Client: A phenylalanine stands out on one helix of my target, a bacterial ferredoxin family protein. How does my antibody Fv meet it?

Target: MSGGYYMGIPRERIPWAPTVRQEVCSGCQSCVETCPNDVLAFDEQKSHAIVVKPLVCVVLCDKCAQFCPEDAIIFPDRIEFRKQLLQLARDSRQTPSPA

Starting design: VH: QVQLPESGPRLVKPSETLSLTCSVSGESVNSKNALWTWIRQHPGKGLEWIGNIYRKGSADYSPSLKTRLTISIDTSKNQFYLRLNSATAADTAVYYCARGTIGRIGRPYLFHGMDVWGQGTTVTVSS VL: DIVMTQSPLSLPVTPGEPASISCRSSQSLLIKSGRNYLDWYLQKPGQSPQLLIYLGSNRASGVPDRFSGSGSGTYFTLKISRVEAEDVGVYYCMQSYYEHDTFGQGTKVEIK

Here is the predicted structure of the unmutated complex.
Amino acid sequence: MSGGYYMGIPRERIPWAPTVRQEVCSGCQSCVETCPNDVLAFDEQKSHAIVVKPLVCVVLCDKCAQFCPEDAIIFPDRIEFRKQLLQLARDSRQTPSPA
Amino acid sequence: QVQLPESGPRLVKPSETLSLTCSVSGESVNSKNALWTWIRQHPGKGLEWIGNIYRKGSADYSPSLKTRLTISIDTSKNQFYLRLNSATAADTAVYYCARGTIGRIGRPYLFHGMDVWGQGTTVTVSS
Amino acid sequence: DIVMTQSPLSLPVTPGEPASISCRSSQSLLIKSGRNYLDWYLQKPGQSPQLLIYLGSNRASGVPDRFSGSGSGTYFTLKISRVEAEDVGVYYCMQSYYEHDTFGQGTKVEIK
């Protein structure tokens, strides 16, 4: 059930989500604890974070990366991504509400 | 010992930009253990969180102010800033900067509250 | 946004007696480690706020042990085991669960 929109764009078309550099992750679980939307989980066998629900990551939120002591969590560049969002919003523009 | 004096114009005309500086001493604004925060307090009212900025420049904003609000950071001057566009009389308040702690408790790093506050500066928005 | 509701809003106290302030959040503040993103602050008259309690129950550095925080999920309590004259002021709870923090309305504690 993907009814979410951001700037009139369906959420599933917006590529905003964390990437975990697993080789530098210390396994501290700060990112898992910090995200209220359960975007990340901890892989107990490999002792690092993994992304399990990328589509519930709040667009332009990077709190989990800010709490990562090893800088193991990567997001798209915010400035370039905003340009991408503006282009996606223009491309998806439809007839004005309320029809 | 960390100190956070606020500075900037105390009188701002309506429609102009409210600009404040927090000068940080005793710690680098680039510290991995810190979250730099703005709070205000209207006359006779409670505390209102405005927003915060992380060392790498990512910011979180109060939804009610987001369209007018910019928070920024300058590592070379060890300062962070508040810029609120299109000021109105409703923006008259005491403005505080504060340091939040990103601290270790057991394994994870978690937010430990705002443990250092500036003295506050009163900004009046009036003709 | 998460709404924080404090009770009472005004609390007259007698020195030497206990005091209790409650804070209710519109959503759970409980995180996976069993801690809660709930702070308590005191603003003494004419002063900047100061941190008392963080993560629901941890006393900040330098805070006397007569202050304690308890509760979990949506209901939290700050207790002062024996009120002193220096404890007057306005007490605030604050949530930091999502990226948008919110304070309670404040509880004014004053000597009666």

Consultant: Numbering sequentially along each chain, that is target F67, and VH Y54, I102 and F111 rest against it. VL lies over target E33 and P36. All structures and binding outcomes here are computed, with nothing measured.

Client: Is S to T at VL position 33 predicted to bind better?

Consultant: No, far worse. The serine's backbone hydrogen-bonds to target E33, while the threonine mutant has no reliable pose. The contacts don't explain why one methyl costs so much.

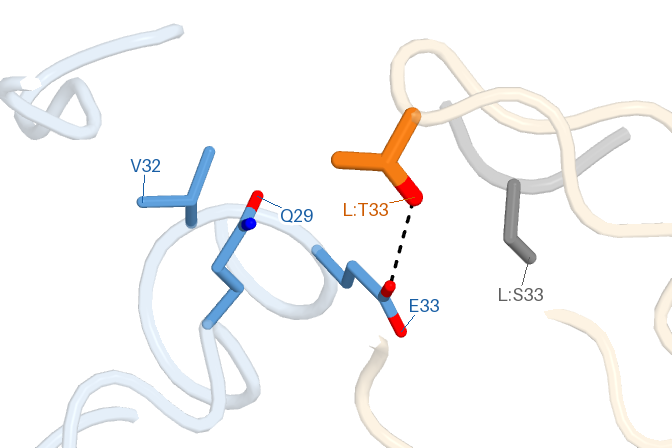
VL S to T at 33 by target Q29, V32 and E33, with the old side chain gray, the new orange and the target blue. These views use one predicted model apiece and draw its polar contacts as dashes; a bond that most other predictions lack is treated as absent in the text.

Client: Is K to R at VH 56, with Y to H at VH 109, stronger than the working design?

Consultant: No, it is predicted much weaker, with no dependable pose. K56 salt-bridges target D71, and Y109 touches target P69 and hydrogen-bonds through its backbone to S30. Either substitution could be responsible.

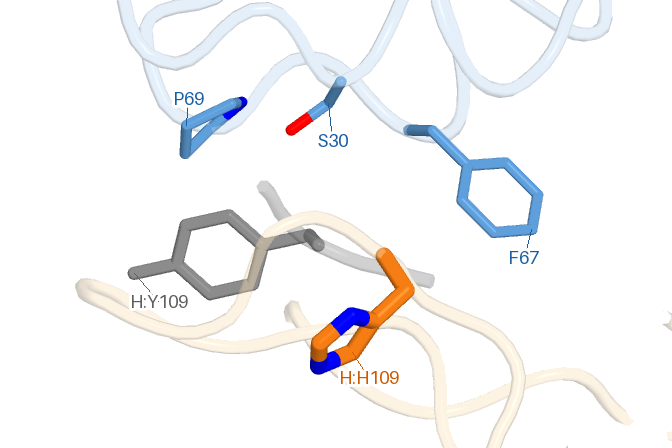
VH Y to H at 109, overlaid on the earlier pose, by target S30, F67 and P69.

Client: Characterise Y to H at VH 54 with S to H at VH 58.

Consultant: Predicted binding is about unchanged, so the working design stays. H54 gives up target F67 but hydrogen-bonds to Q66's backbone, and H58 preserves the bond to target D62. Gains and losses may cancel.

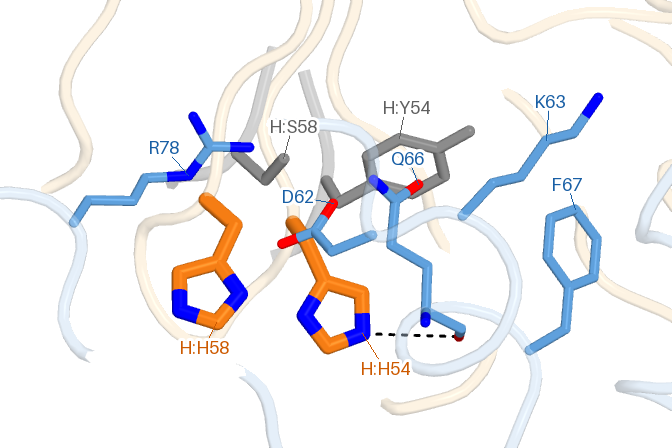
Histidines at VH 54 and 58 by target D62, Q66 and F67.

Client: Does I to S at VL 31, with Y to D at VL 98, make a better binder?

Consultant: No, it is predicted far worse, and its placement is uncertain. I31 only grazes target E33, but Y98 lies against target P36, whose nonpolar ring probably suits aspartate poorly.

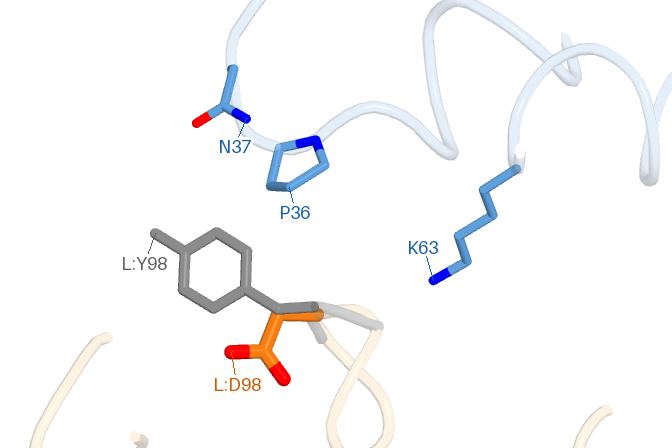
VL Y to D at 98, overlaid on the earlier pose, by target P36, N37 and K63.

Client: Is S to D at VL 33, with Y to L at VL 97, stronger?

Consultant: No, much weaker in the model, with no trustworthy pose. S33 bonds to target E33 and Y97 contacts target P36. An aspartate beside that glutamate may be repelled.

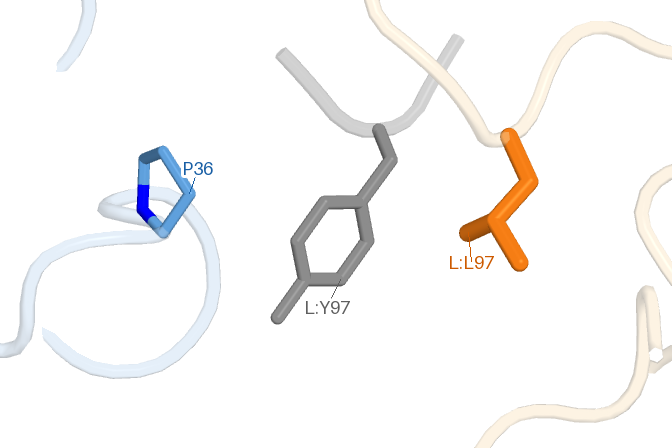
VL Y to L at 97 by target P36.

Client: What is the outcome of A to H at VH 34?

Consultant: Predicted binding improves, and this becomes the working design. Neither residue touches the target consistently, so contacts don't explain the gain.

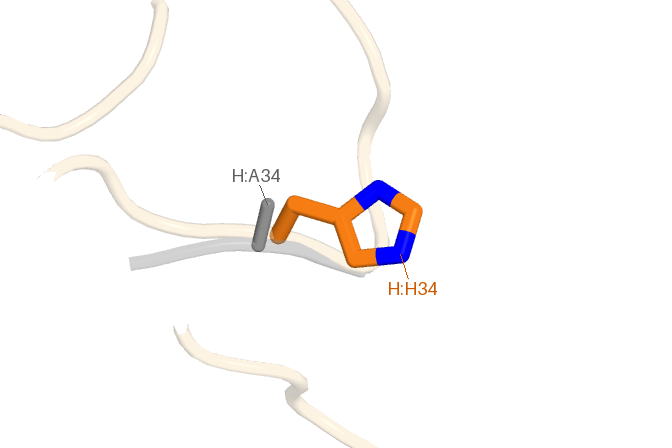
VH A to H at 34, with no target residue near enough to draw.

Client: Is Y to N at VH 54, with L to F at VH 110, predicted better?

Consultant: No, worse. Y54 leans on target Q66 and L110 on target E33, whereas their replacements only brush the surface. VL also loses hydrogen bonds to E33, suggesting a looser fit.

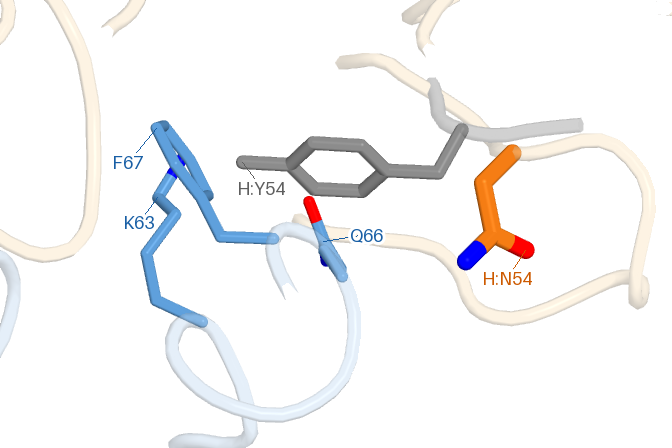
VH Y to N at 54 by target K63, Q66 and F67.

Client: Is I to L at VL 31, with Y to L at VL 97, stronger?

Consultant: No, it is predicted weaker. Position 31 still grazes target E33, while L97 keeps target P36 and adds a backbone bond to K63. Contacts around E33 rearrange, and VL K32 loses some, which may outweigh the gains.

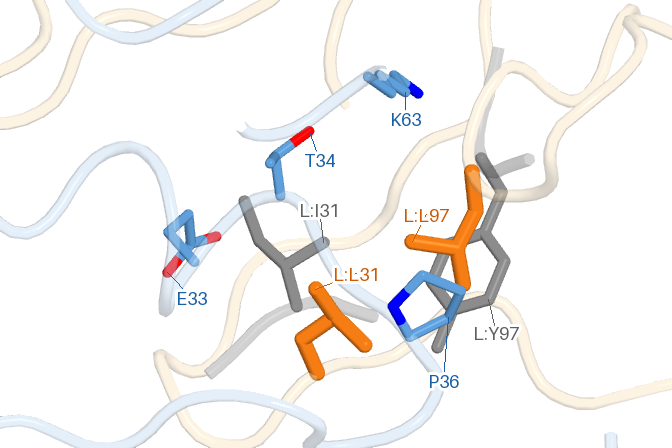
Leucines at VL 31 and 97 by target E33, P36 and K63.

Client: Characterise S to G at VL 33 with E to M at VL 99.

Consultant: Modelled binding improves, and both are carried forward. Glycine surrenders the hydrogen bonds to target E33, but VL R35 now salt-bridges it. Where E99 hardly reaches the target, methionine nestles against L60 and C61. That nonpolar match plausibly helps, though neither substitution is isolated.

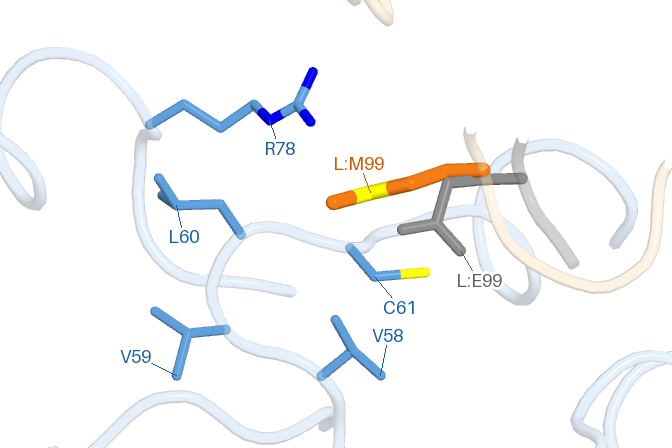
VL E to M at 99 by target V58, L60 and C61.

Client: Is K to L at VH 56, with Y to W at VL 37, the better binder?

Consultant: No, it is predicted far worse and finds no convincing pose. Leucine cannot replace the salt bridge to target D71, and tryptophan may disturb the tyrosine's packing and hydrogen bond at target T34.

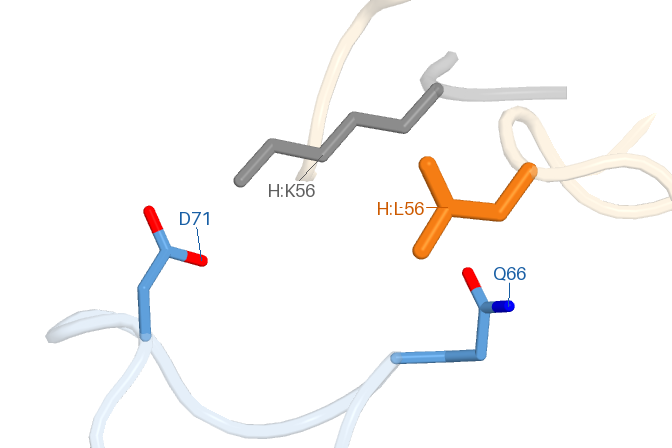
VH K to L at 56 by target Q66 and D71.

Client: Is Y to G at VH 54, with F to S at VH 111, stronger?

Consultant: No, predicted much weaker. Both rings press on target F67, and neither small replacement keeps steady contact. Uncovering that hydrophobic side chain is the likely cost.

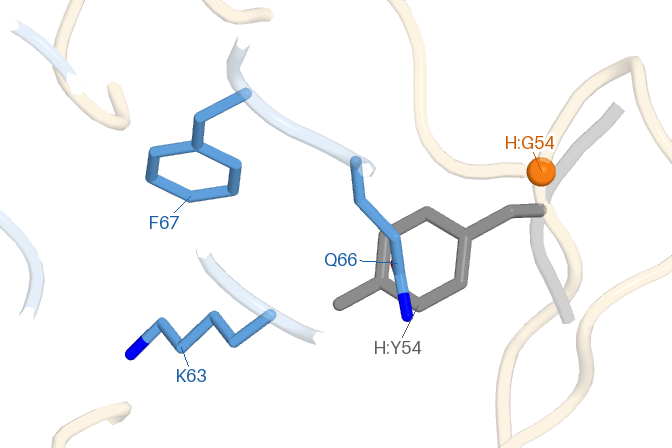
VH Y to G at 54 by target K63, Q66 and F67.

Client: How does F to T at VH 111, with R to V at VL 35, fare?

Consultant: Predicted binding is impaired. Threonine loses target F67, as does VH Y54, and valine loses the salt bridge to target E33. Both losses could matter.

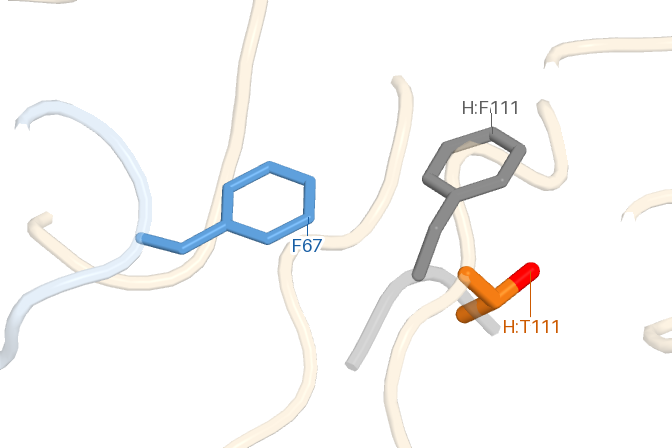
VH F to T at 111 by target F67.

Client: Is R to K at VH 55, with G to I at VL 33, predicted better?

Consultant: No, worse. Lysine keeps the charge but loses the bridge to target D71, perhaps for lack of reach. Isoleucine contacts target E33 more than glycine does, yet VL R35's bridge to it disappears.

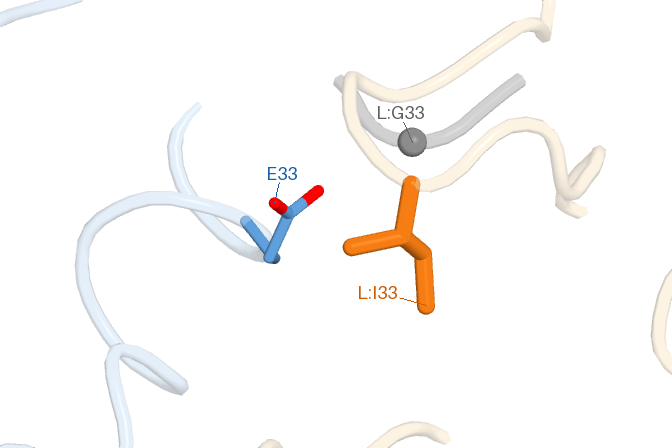
VL G to I at 33 by target E33.

Client: Is Y to P at VL 37, with Y to L at VL 97, stronger?

Consultant: No, far weaker by prediction, with no credible pose. The tyrosines contact target T34 and P36 respectively. Proline cannot supply Y37's hydrogen bond and may distort the loop.

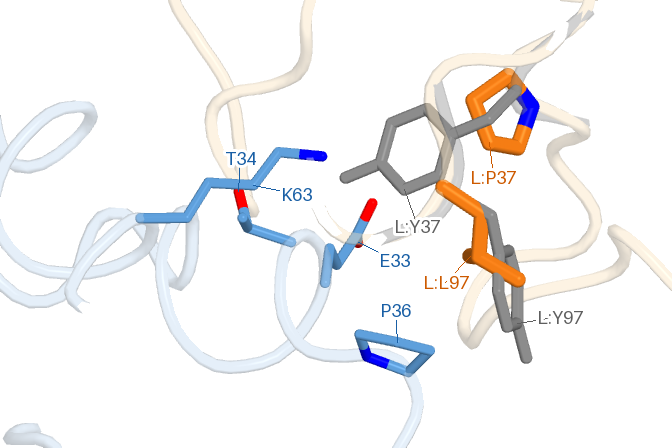
VL Y to P at 37 and Y to L at 97, overlaid on the earlier pose, by target T34 and P36.

Client: Characterise K to L at VL 32 with G to Y at VL 33.

Consultant: Modelled binding is severely impaired, and the pose is unresolved. K32 lies along target V32 and E33 and salt-bridges D38. Leucine lacks that charge, and tyrosine may crowd a spot where glycine just skims E33.

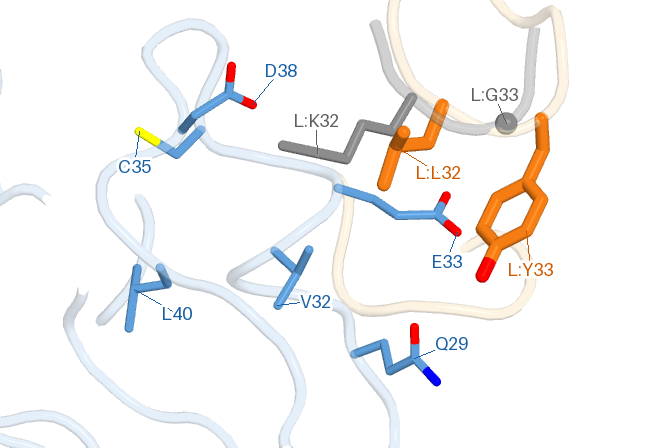
VL K to L at 32 and G to Y at 33, overlaid on the earlier pose, by target V32, E33 and D38.

Client: Is S to R at VH 58, with Y to I at VH 109, the better binder?

Consultant: No, predicted far worse. Serine hydrogen-bonds to target D62 and R78; arginine bridges D62 but puts positive charge beside R78. Isoleucine loses the tyrosine's contacts with target S30 and P69. Either may be to blame.

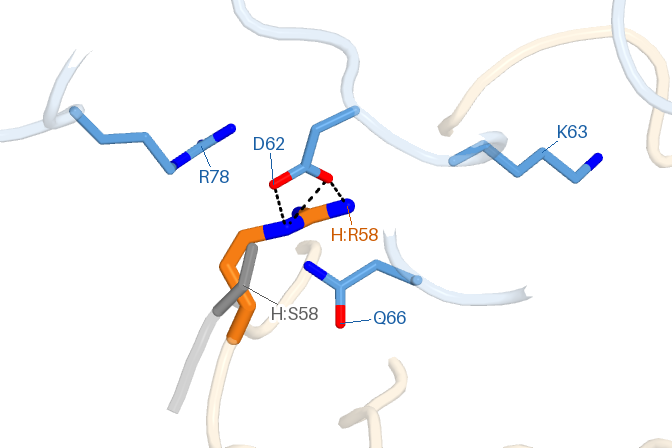
VH S to R at 58 by target D62 and R78.

Client: Is A to S at VH 59, with Y to L at VL 97, stronger?

Consultant: Yes, predicted stronger, and both are kept. S59 retains alanine's backbone bond to target R78. L97 holds target P36 and adds a backbone bond to K63. That may help, but L97 also appears in weaker mutants, so credit stays with the pair.

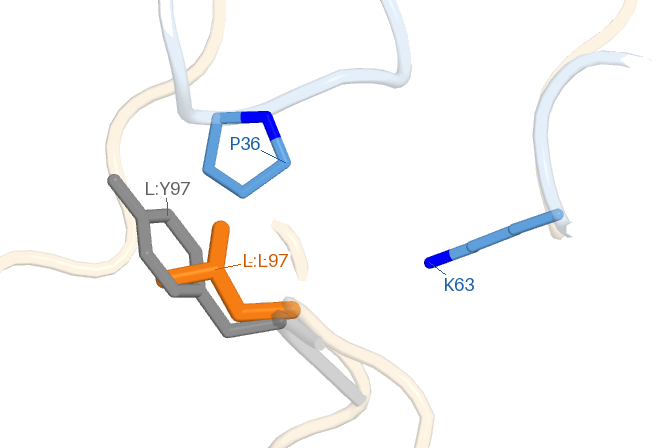
VL Y to L at 97 by target P36 and K63.

Client: Which design is best overall?

Consultant: That one, with VH H34 and S59 and VL G33, L97 and M99. It is predicted to bind far better than the start, with moderate confidence in its interface.

Best design: VH: QVQLPESGPRLVKPSETLSLTCSVSGESVNSKNHLWTWIRQHPGKGLEWIGNIYRKGSSDYSPSLKTRLTISIDTSKNQFYLRLNSATAADTAVYYCARGTIGRIGRPYLFHGMDVWGQGTTVTVSS VL: DIVMTQSPLSLPVTPGEPASISCRSSQSLLIKGGRNYLDWYLQKPGQSPQLLIYLGSNRASGVPDRFSGSGSGTYFTLKISRVEAEDVGVYYCMQSLYMHDTFGQGTKVEIK

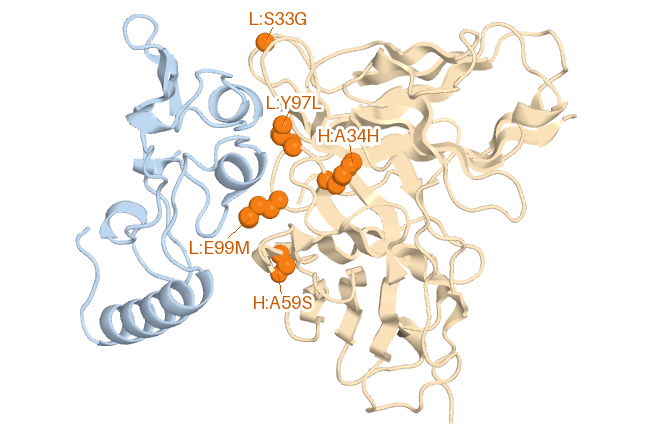
The final complex, target pale blue and binder pale orange, with changed side chains as orange spheres.

Client: What does this target want from a binder?

Consultant: The predictions favor hydrophobic cover for target F67 from VH I102 and F111, with rings at VH 54 and 109 against target Q66 and P69. They favor positive partners for the target's acids: VH R55 and K56 for D71, VL R35 for E33 and VL K32 for D38. VL Y37 suits target T34, VL L97 and Y98 suit P36, and VL M99 suits L60 and C61.

Most substitutions come in pairs, so the cautions are tentative. Keep VL 33 small and VH 58 polar but uncharged, and avoid removing those salt bridges or replacing the aromatic rings with small polar side chains.